The starting design is a 116-residue nanobody (VHH) that sits against the helices and connecting loops of its target, an Hpt domain-containing protein from Bdellovibrio sp. It uses its framework as well as its three CDR loops to make contact. All structures here are predicted, and every verdict on binding is computed from those models, not measured.

Target sequence: MSEKIDIPLDARLKYVERRKQDLADCRTAISKLDFKCLERVGHQIKGNATTFGFDELSTIAIEMENQALKKDVEKLKTTLKKFETYLARLK

Starting design: QVQLVESGGGLVQPRGSLRLSCAASGFTLSNYNGSWYRQAPGKEREMVSTISSDGGKINYSDSVKGRFTISRDNAKNTVYLHMNSLKPEDTAVYYCNAFNEYNLPWGQGTQVTVSS

Residues are numbered sequentially along each chain, not by an antibody scheme. The binder's Asn33, Lys57 and Phe99 gather around target Leu33, while binder Asn59 lies against target Phe35 and Lys71. In the framework, Tyr37 hydrogen-bonds to target Asp72 and the backbone of Val73 and Glu74, and Glu44 forms a salt bridge with target Lys75. Binder Met47 and Trp106 rest along the same stretch, and Asn103 of CDR3 reaches target Lys77.

The first mutant carries p.Asn33Tyr in CDR1, where the asparagine hydrogen-bonds to the backbone of target Ser31 and leans on target Leu33. Predicted binding is sharply reduced, and the starting design remains the running best. The model cannot place the mutant reliably, perhaps because a bulky ring cannot reproduce the short amide's approach to the backbone.

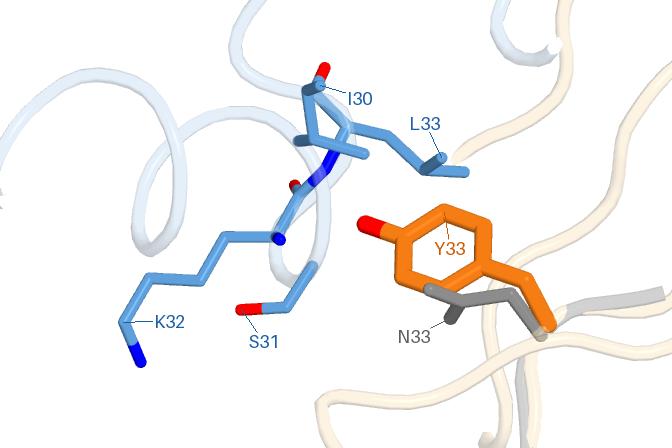
The p.Asn33Tyr mutant is overlaid on the earlier pose, with the old side chain gray, the new one orange, and target Ile30, Ser31, Lys32 and Leu33 blue. Dashes in these pictures mark polar contacts in a single prediction; a bond that most other predictions lack is treated as absent in the text.

In CDR3, p.Phe99Pro replaces a ring that lies against target Leu33 and Val73. This mutant underperforms badly in silico. No dependable pose emerges. Proline both removes hydrophobic surface and constrains the backbone, and either could be responsible.

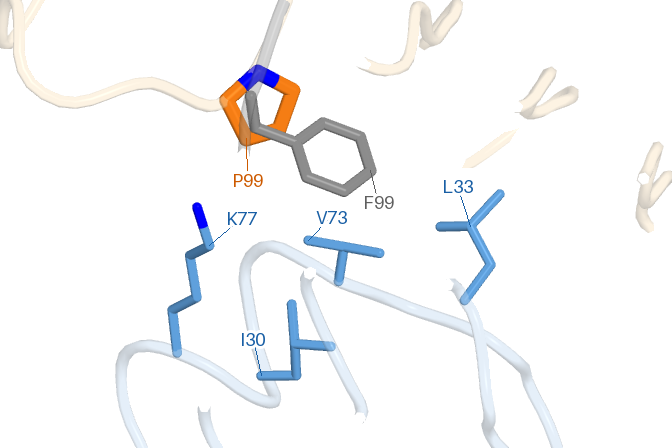
The p.Phe99Pro mutant is superimposed on the earlier pose beside target Ile30, Leu33, Val73 and Lys77.

Further along CDR3, p.Leu104Met changes a leucine that has no consistent contact with the target. Predicted binding is improved, and this mutant becomes the running best. Met104 settles against target Val73, Glu74 and Lys77, probably because its flexible, unbranched chain reaches a surface that leucine cannot. Its neighbours adjust too: binder Arg45 gains a salt bridge with target Glu74, and target Lys77 leaves binder Asn103 to meet the Phe99 ring and hydrogen-bond with the Asn100 backbone.

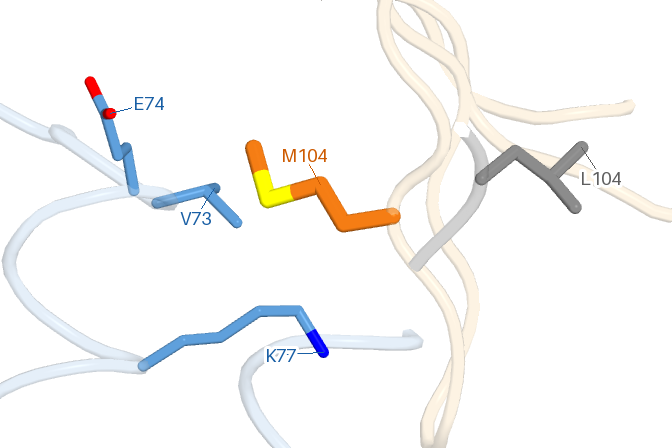
The p.Leu104Met edit is shown with target Val73, Glu74 and Lys77.

With Met104 carried forward, p.Lys57Tyr alters a CDR2 lysine that, in the running best, touches target Leu33 and hydrogen-bonds to its backbone. Predicted binding is essentially unchanged, so the edit is not kept. Tyrosine still touches Leu33 but lacks the hydrogen bond, while binder Thr50 comes into contact with that leucine. The loss and the gain may cancel.

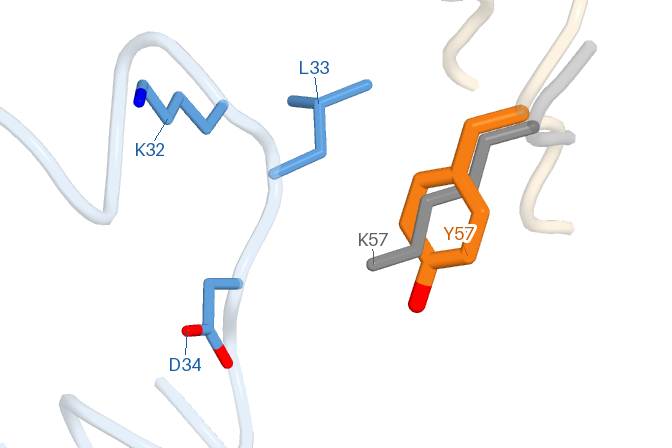
Target Lys32, Leu33 and Asp34 appear beside p.Lys57Tyr.

The edit p.Phe99Leu acts on a ring that now contacts target Ile30, Leu33, Val73 and Lys77. By the model, the mutant is far less likely to bind than the running best. It has no trustworthy placement on the target. Since leucine is also hydrophobic, the site seems to need the size or flat shape of phenylalanine as well.

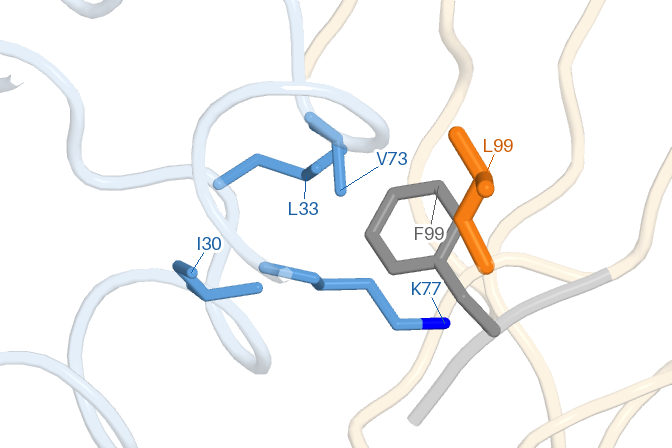
The p.Phe99Leu edit is drawn among target Ile30, Leu33, Val73 and Lys77.

With p.Glu101His, CDR3 gives up a glutamate that rests against target Arg27 and uses its backbone to hydrogen-bond with target Lys77. The edit is predicted to be harmless, though it offers no advance and is left behind. Histidine keeps the Arg27 contact without the hydrogen bond, which suggests that neither that bond nor the negative charge is essential.

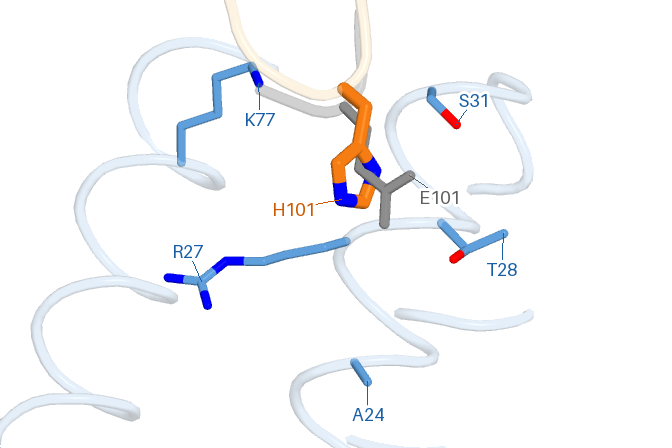
This view of p.Glu101His includes target Ala24, Arg27, Thr28, Ser31 and Lys77.

Nearby, p.Asn103Ser shortens a CDR3 residue that now only grazes target Lys77. The mutant performs about as well in silico as the running best, which stays in place. Serine is just as marginal a contact, so there was probably little to lose.

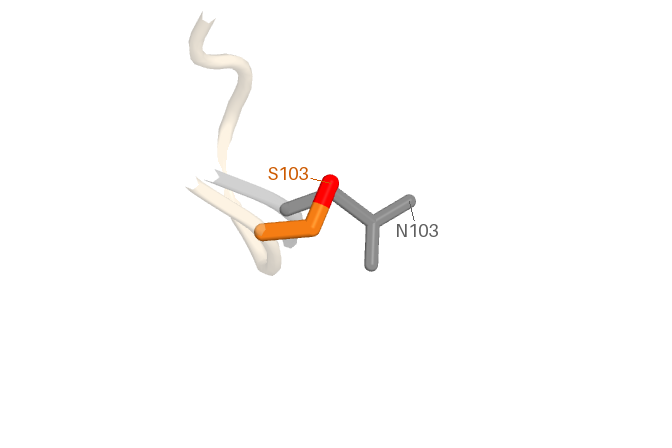
The p.Asn103Ser edit is shown with no target residue near enough to draw.

The edit p.Phe99Tyr adds a hydroxyl to the ring lodged among target Ile30, Leu33, Val73 and Lys77. It is predicted to be very harmful. The model finds no convincing complex, and a plausible reason is that the hydroxyl crowds the site or is buried without a partner. Taken with proline and leucine, this points to a close fit around phenylalanine itself.

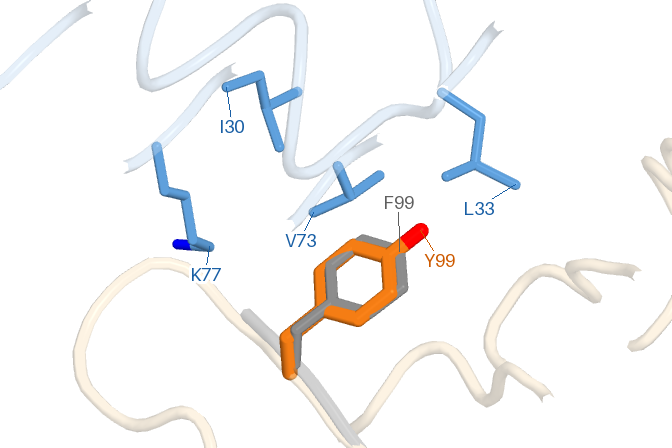
The p.Phe99Tyr mutant is laid over the earlier pose with target Ile30, Leu33, Val73 and Lys77.

In p.Glu101Gly, the side chain is removed from the residue that contacts target Arg27 and, through its backbone, Lys77. Predicted binding is greatly reduced. Glycine holds no stable contact, binder Phe99 and Asn100 lose target Lys77, and binder Arg45 loses its salt bridge to target Glu74. New hydrogen bonds from binder Asn97 to Glu74 and binder Asn103 to Lys77 evidently do not compensate. Because histidine is tolerated here, the likely need is for a side chain that rests on Arg27 and steadies the loop, which flexible glycine cannot supply.

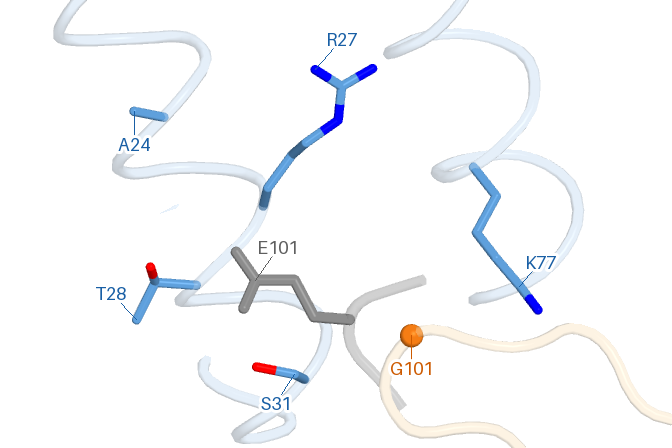
Target Ala24, Arg27, Thr28, Ser31 and Lys77 are drawn around p.Glu101Gly.

Back in CDR1, p.Asn33Val replaces the amide that bonds to the target's Ser31 backbone and touches its Leu33. The mutant underperforms the running best by a wide margin in silico. Its position on the target is uncertain. Valine is close to asparagine in size but has no side-chain hydrogen-bond donor, so bulk alone seems unlikely to explain this position's sensitivity.

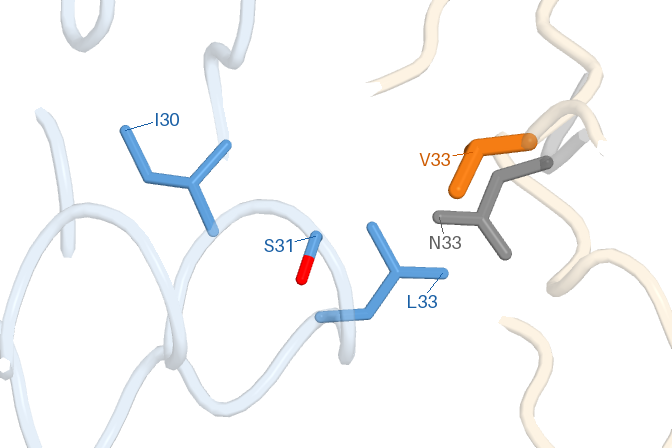
The p.Asn33Val edit appears with target Ile30, Ser31 and Leu33.

Another mutant, p.Asn33Pro, changes the same partner of target Ser31 and Leu33. The model rates it much less likely to bind. No reliable pose is found here either. Proline cannot donate the hydrogen bond, and it may also distort CDR1.

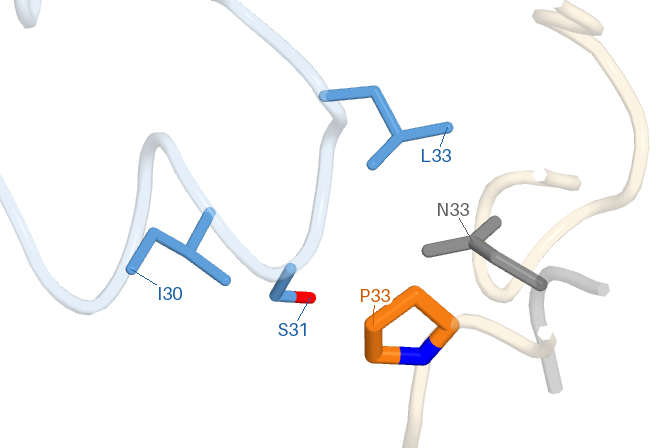
Target Ile30, Ser31 and Leu33 are shown next to p.Asn33Pro.

The edit p.Asn103Arg puts a long, positive side chain where asparagine just brushes target Lys77. Predicted binding stays about the same, and the edit is not adopted. Arginine also makes only glancing contact. Tolerance of both serine and arginine fits a position at the rim of the interface.

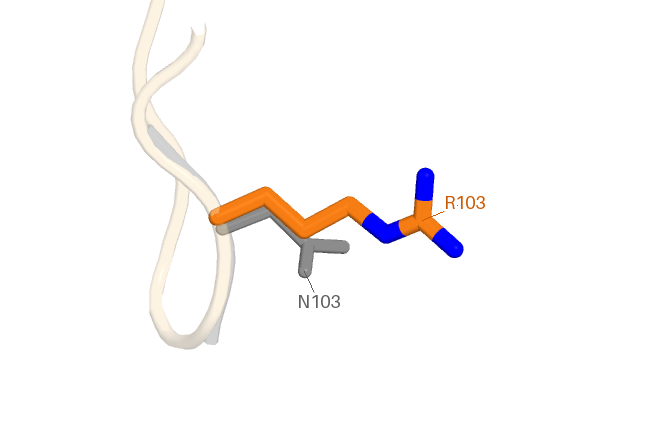
The p.Asn103Arg edit is pictured without target residues, as none lies close enough.

In CDR2, p.Ser52Arg lengthens a residue that scarcely reaches target Leu33. The edit is predicted to be neutral, leaving the running best as it is. Arginine lies against target Lys32 and Leu33, while binder Asn59 loses its hydrogen bond to target Lys71. Added contact need not help, and here a positive charge beside Lys32 may offset it.

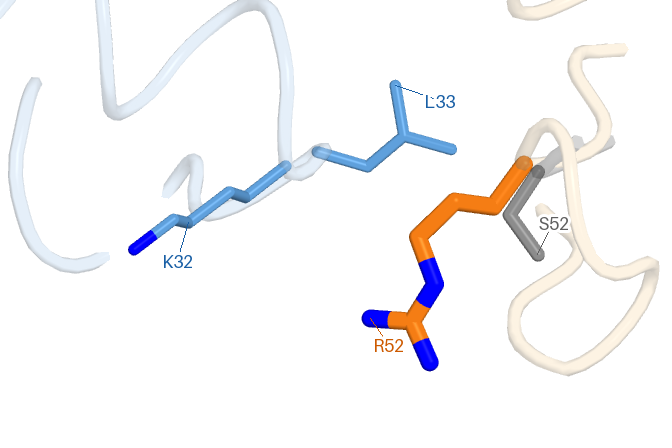
The p.Ser52Arg edit is drawn with target Lys32 and Leu33.

Also in CDR2, p.Asn59Gly removes a side chain that lies along target Lys71 and hydrogen-bonds to it. This mutant underperforms in silico. Glycine hardly reaches Lys71, and the backbone bond from binder Glu101 to target Lys77 disappears as well. Leaving this part of the target uncovered probably loosens the fit.

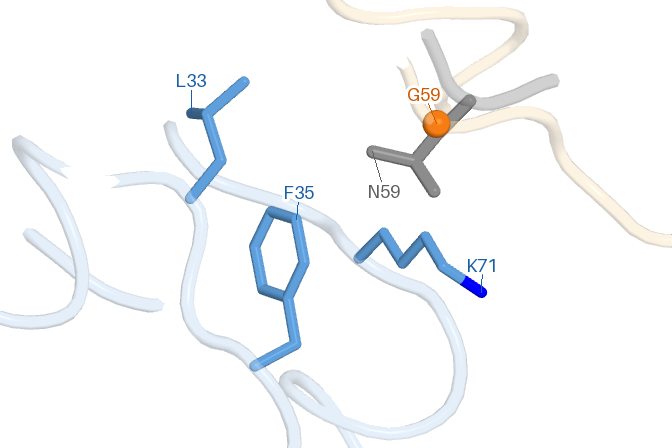
Target Leu33, Phe35 and Lys71 accompany p.Asn59Gly.

The edit p.Asn59Phe exchanges that same asparagine, with its packing and hydrogen bond to target Lys71, for an aromatic ring. The mutant is more likely to bind, by the model, and takes over as the running best. Phe59 spans target Leu33, Phe35 and Lys71. Binder Thr50 also meets Leu33, and binder Lys57 shifts its hydrogen bond from the backbone of target Leu33 to that of Lys32. Lysine has a long hydrocarbon stem, so Lys71 can form a greasy patch with Leu33 and Phe35. Both glycine and phenylalanine give up the bond to Lys71, which suggests that covering the patch matters more.

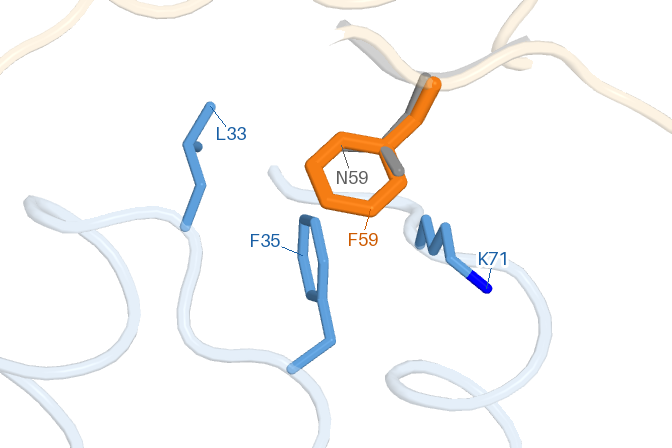
The p.Asn59Phe edit is shown against target Leu33, Phe35 and Lys71.

On the design carrying Met104 and Phe59, p.Thr50Ile changes a CDR2 threonine that touches target Leu33. The edit is predicted to be helpful and joins the running best. Ile50 contacts target Leu33, Phe35 and Lys71, the same patch that Phe59 covers. Isoleucine keeps threonine's branched shape but trades the hydroxyl for more hydrocarbon, which likely fills this nonpolar space better.

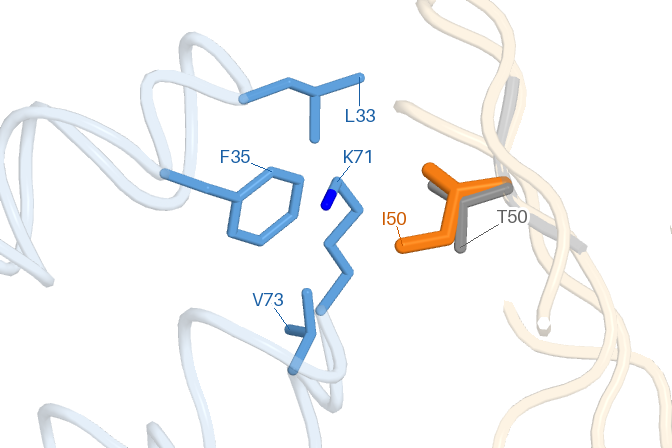
This view of p.Thr50Ile includes target Leu33, Phe35, Lys71 and Val73.

With Ile50 in place, p.Asn33Phe replaces the asparagine that still bonds to the target's Ser31 backbone and rests on its Leu33. Predicted binding is steeply reduced. The ring touches Leu33, but the hydrogen bond is gone and binder Ile50 loses its hold on target Leu33, Phe35 and Lys71. The ring may wedge the surfaces apart, although what all the replacements tried here share is the loss of asparagine's amide.

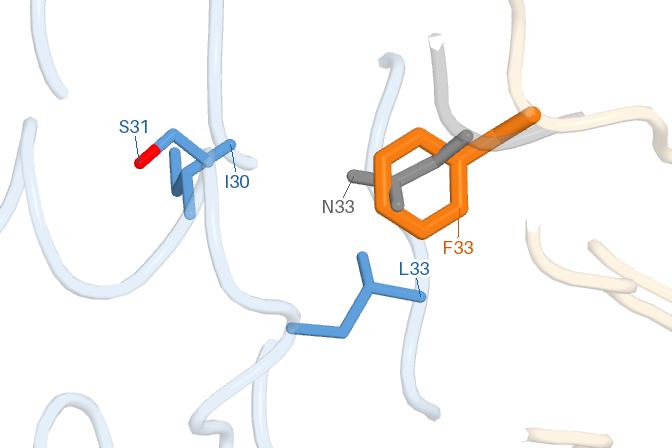
The p.Asn33Phe edit is pictured beside target Ile30, Ser31 and Leu33.

In CDR3, p.Tyr102Thr trims a residue that only skims target Arg27 and Lys77. The mutant is about level with the running best in silico and does not replace it. Threonine retains a faint contact with Lys77, and binder Met47 slips off target Asp72. The tyrosine ring appears to contribute little.

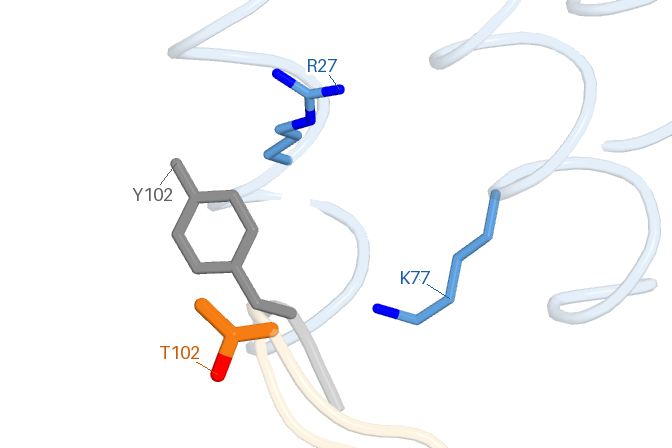
Target Arg27 and Lys77 are drawn with p.Tyr102Thr.

The best design overall combines p.Thr50Ile, p.Asn59Phe and p.Leu104Met. It far outperforms the starting design in silico, although confidence in its predicted interface is only moderate.

Final design: QVQLVESGGGLVQPRGSLRLSCAASGFTLSNYNGSWYRQAPGKEREMVSIISSDGGKIFYSDSVKGRFTISRDNAKNTVYLHMNSLKPEDTAVYYCNAFNEYNMPWGQGTQVTVSS

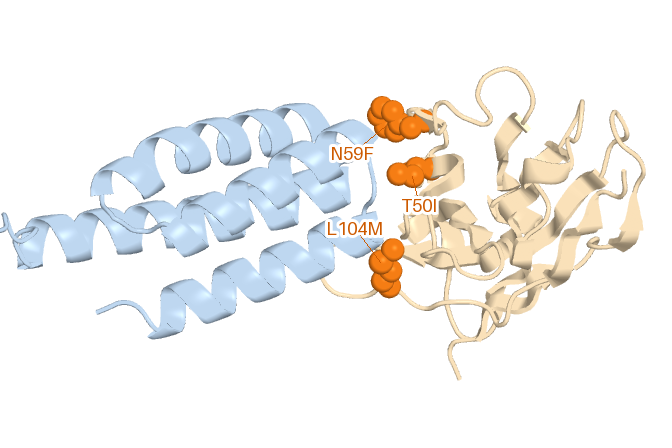
The whole final complex is shown with the target pale blue, the binder pale orange, and the changed side chains Ile50, Phe59 and Met104 as orange spheres.

For this target, the predictions favor a binder that covers nonpolar surface while keeping its closely fitted anchors. Hydrophobic side chains at binder positions 50 and 59, here isoleucine and phenylalanine, suit the patch of target Leu33, Phe35 and Lys71, and a flexible methionine at 104 suits target Val73, Glu74 and Lys77. The anchors are binder Asn33, which bonds to the target's Ser31 backbone, and binder Phe99, which sits among target Ile30, Leu33, Val73 and Lys77. Position 101 appears to need a side chain against target Arg27, and either glutamate or histidine serves. Framework Tyr37, Glu44 and Arg45 supply polar contacts along target Asp72 to Lys75, though no edit tests them. Binder positions 52, 57, 102 and 103 accept the changes tried without predicted gain. What the predictions disfavor is replacing Asn33 or Phe99, even with similar residues, or cutting position 59 or 101 back to glycine.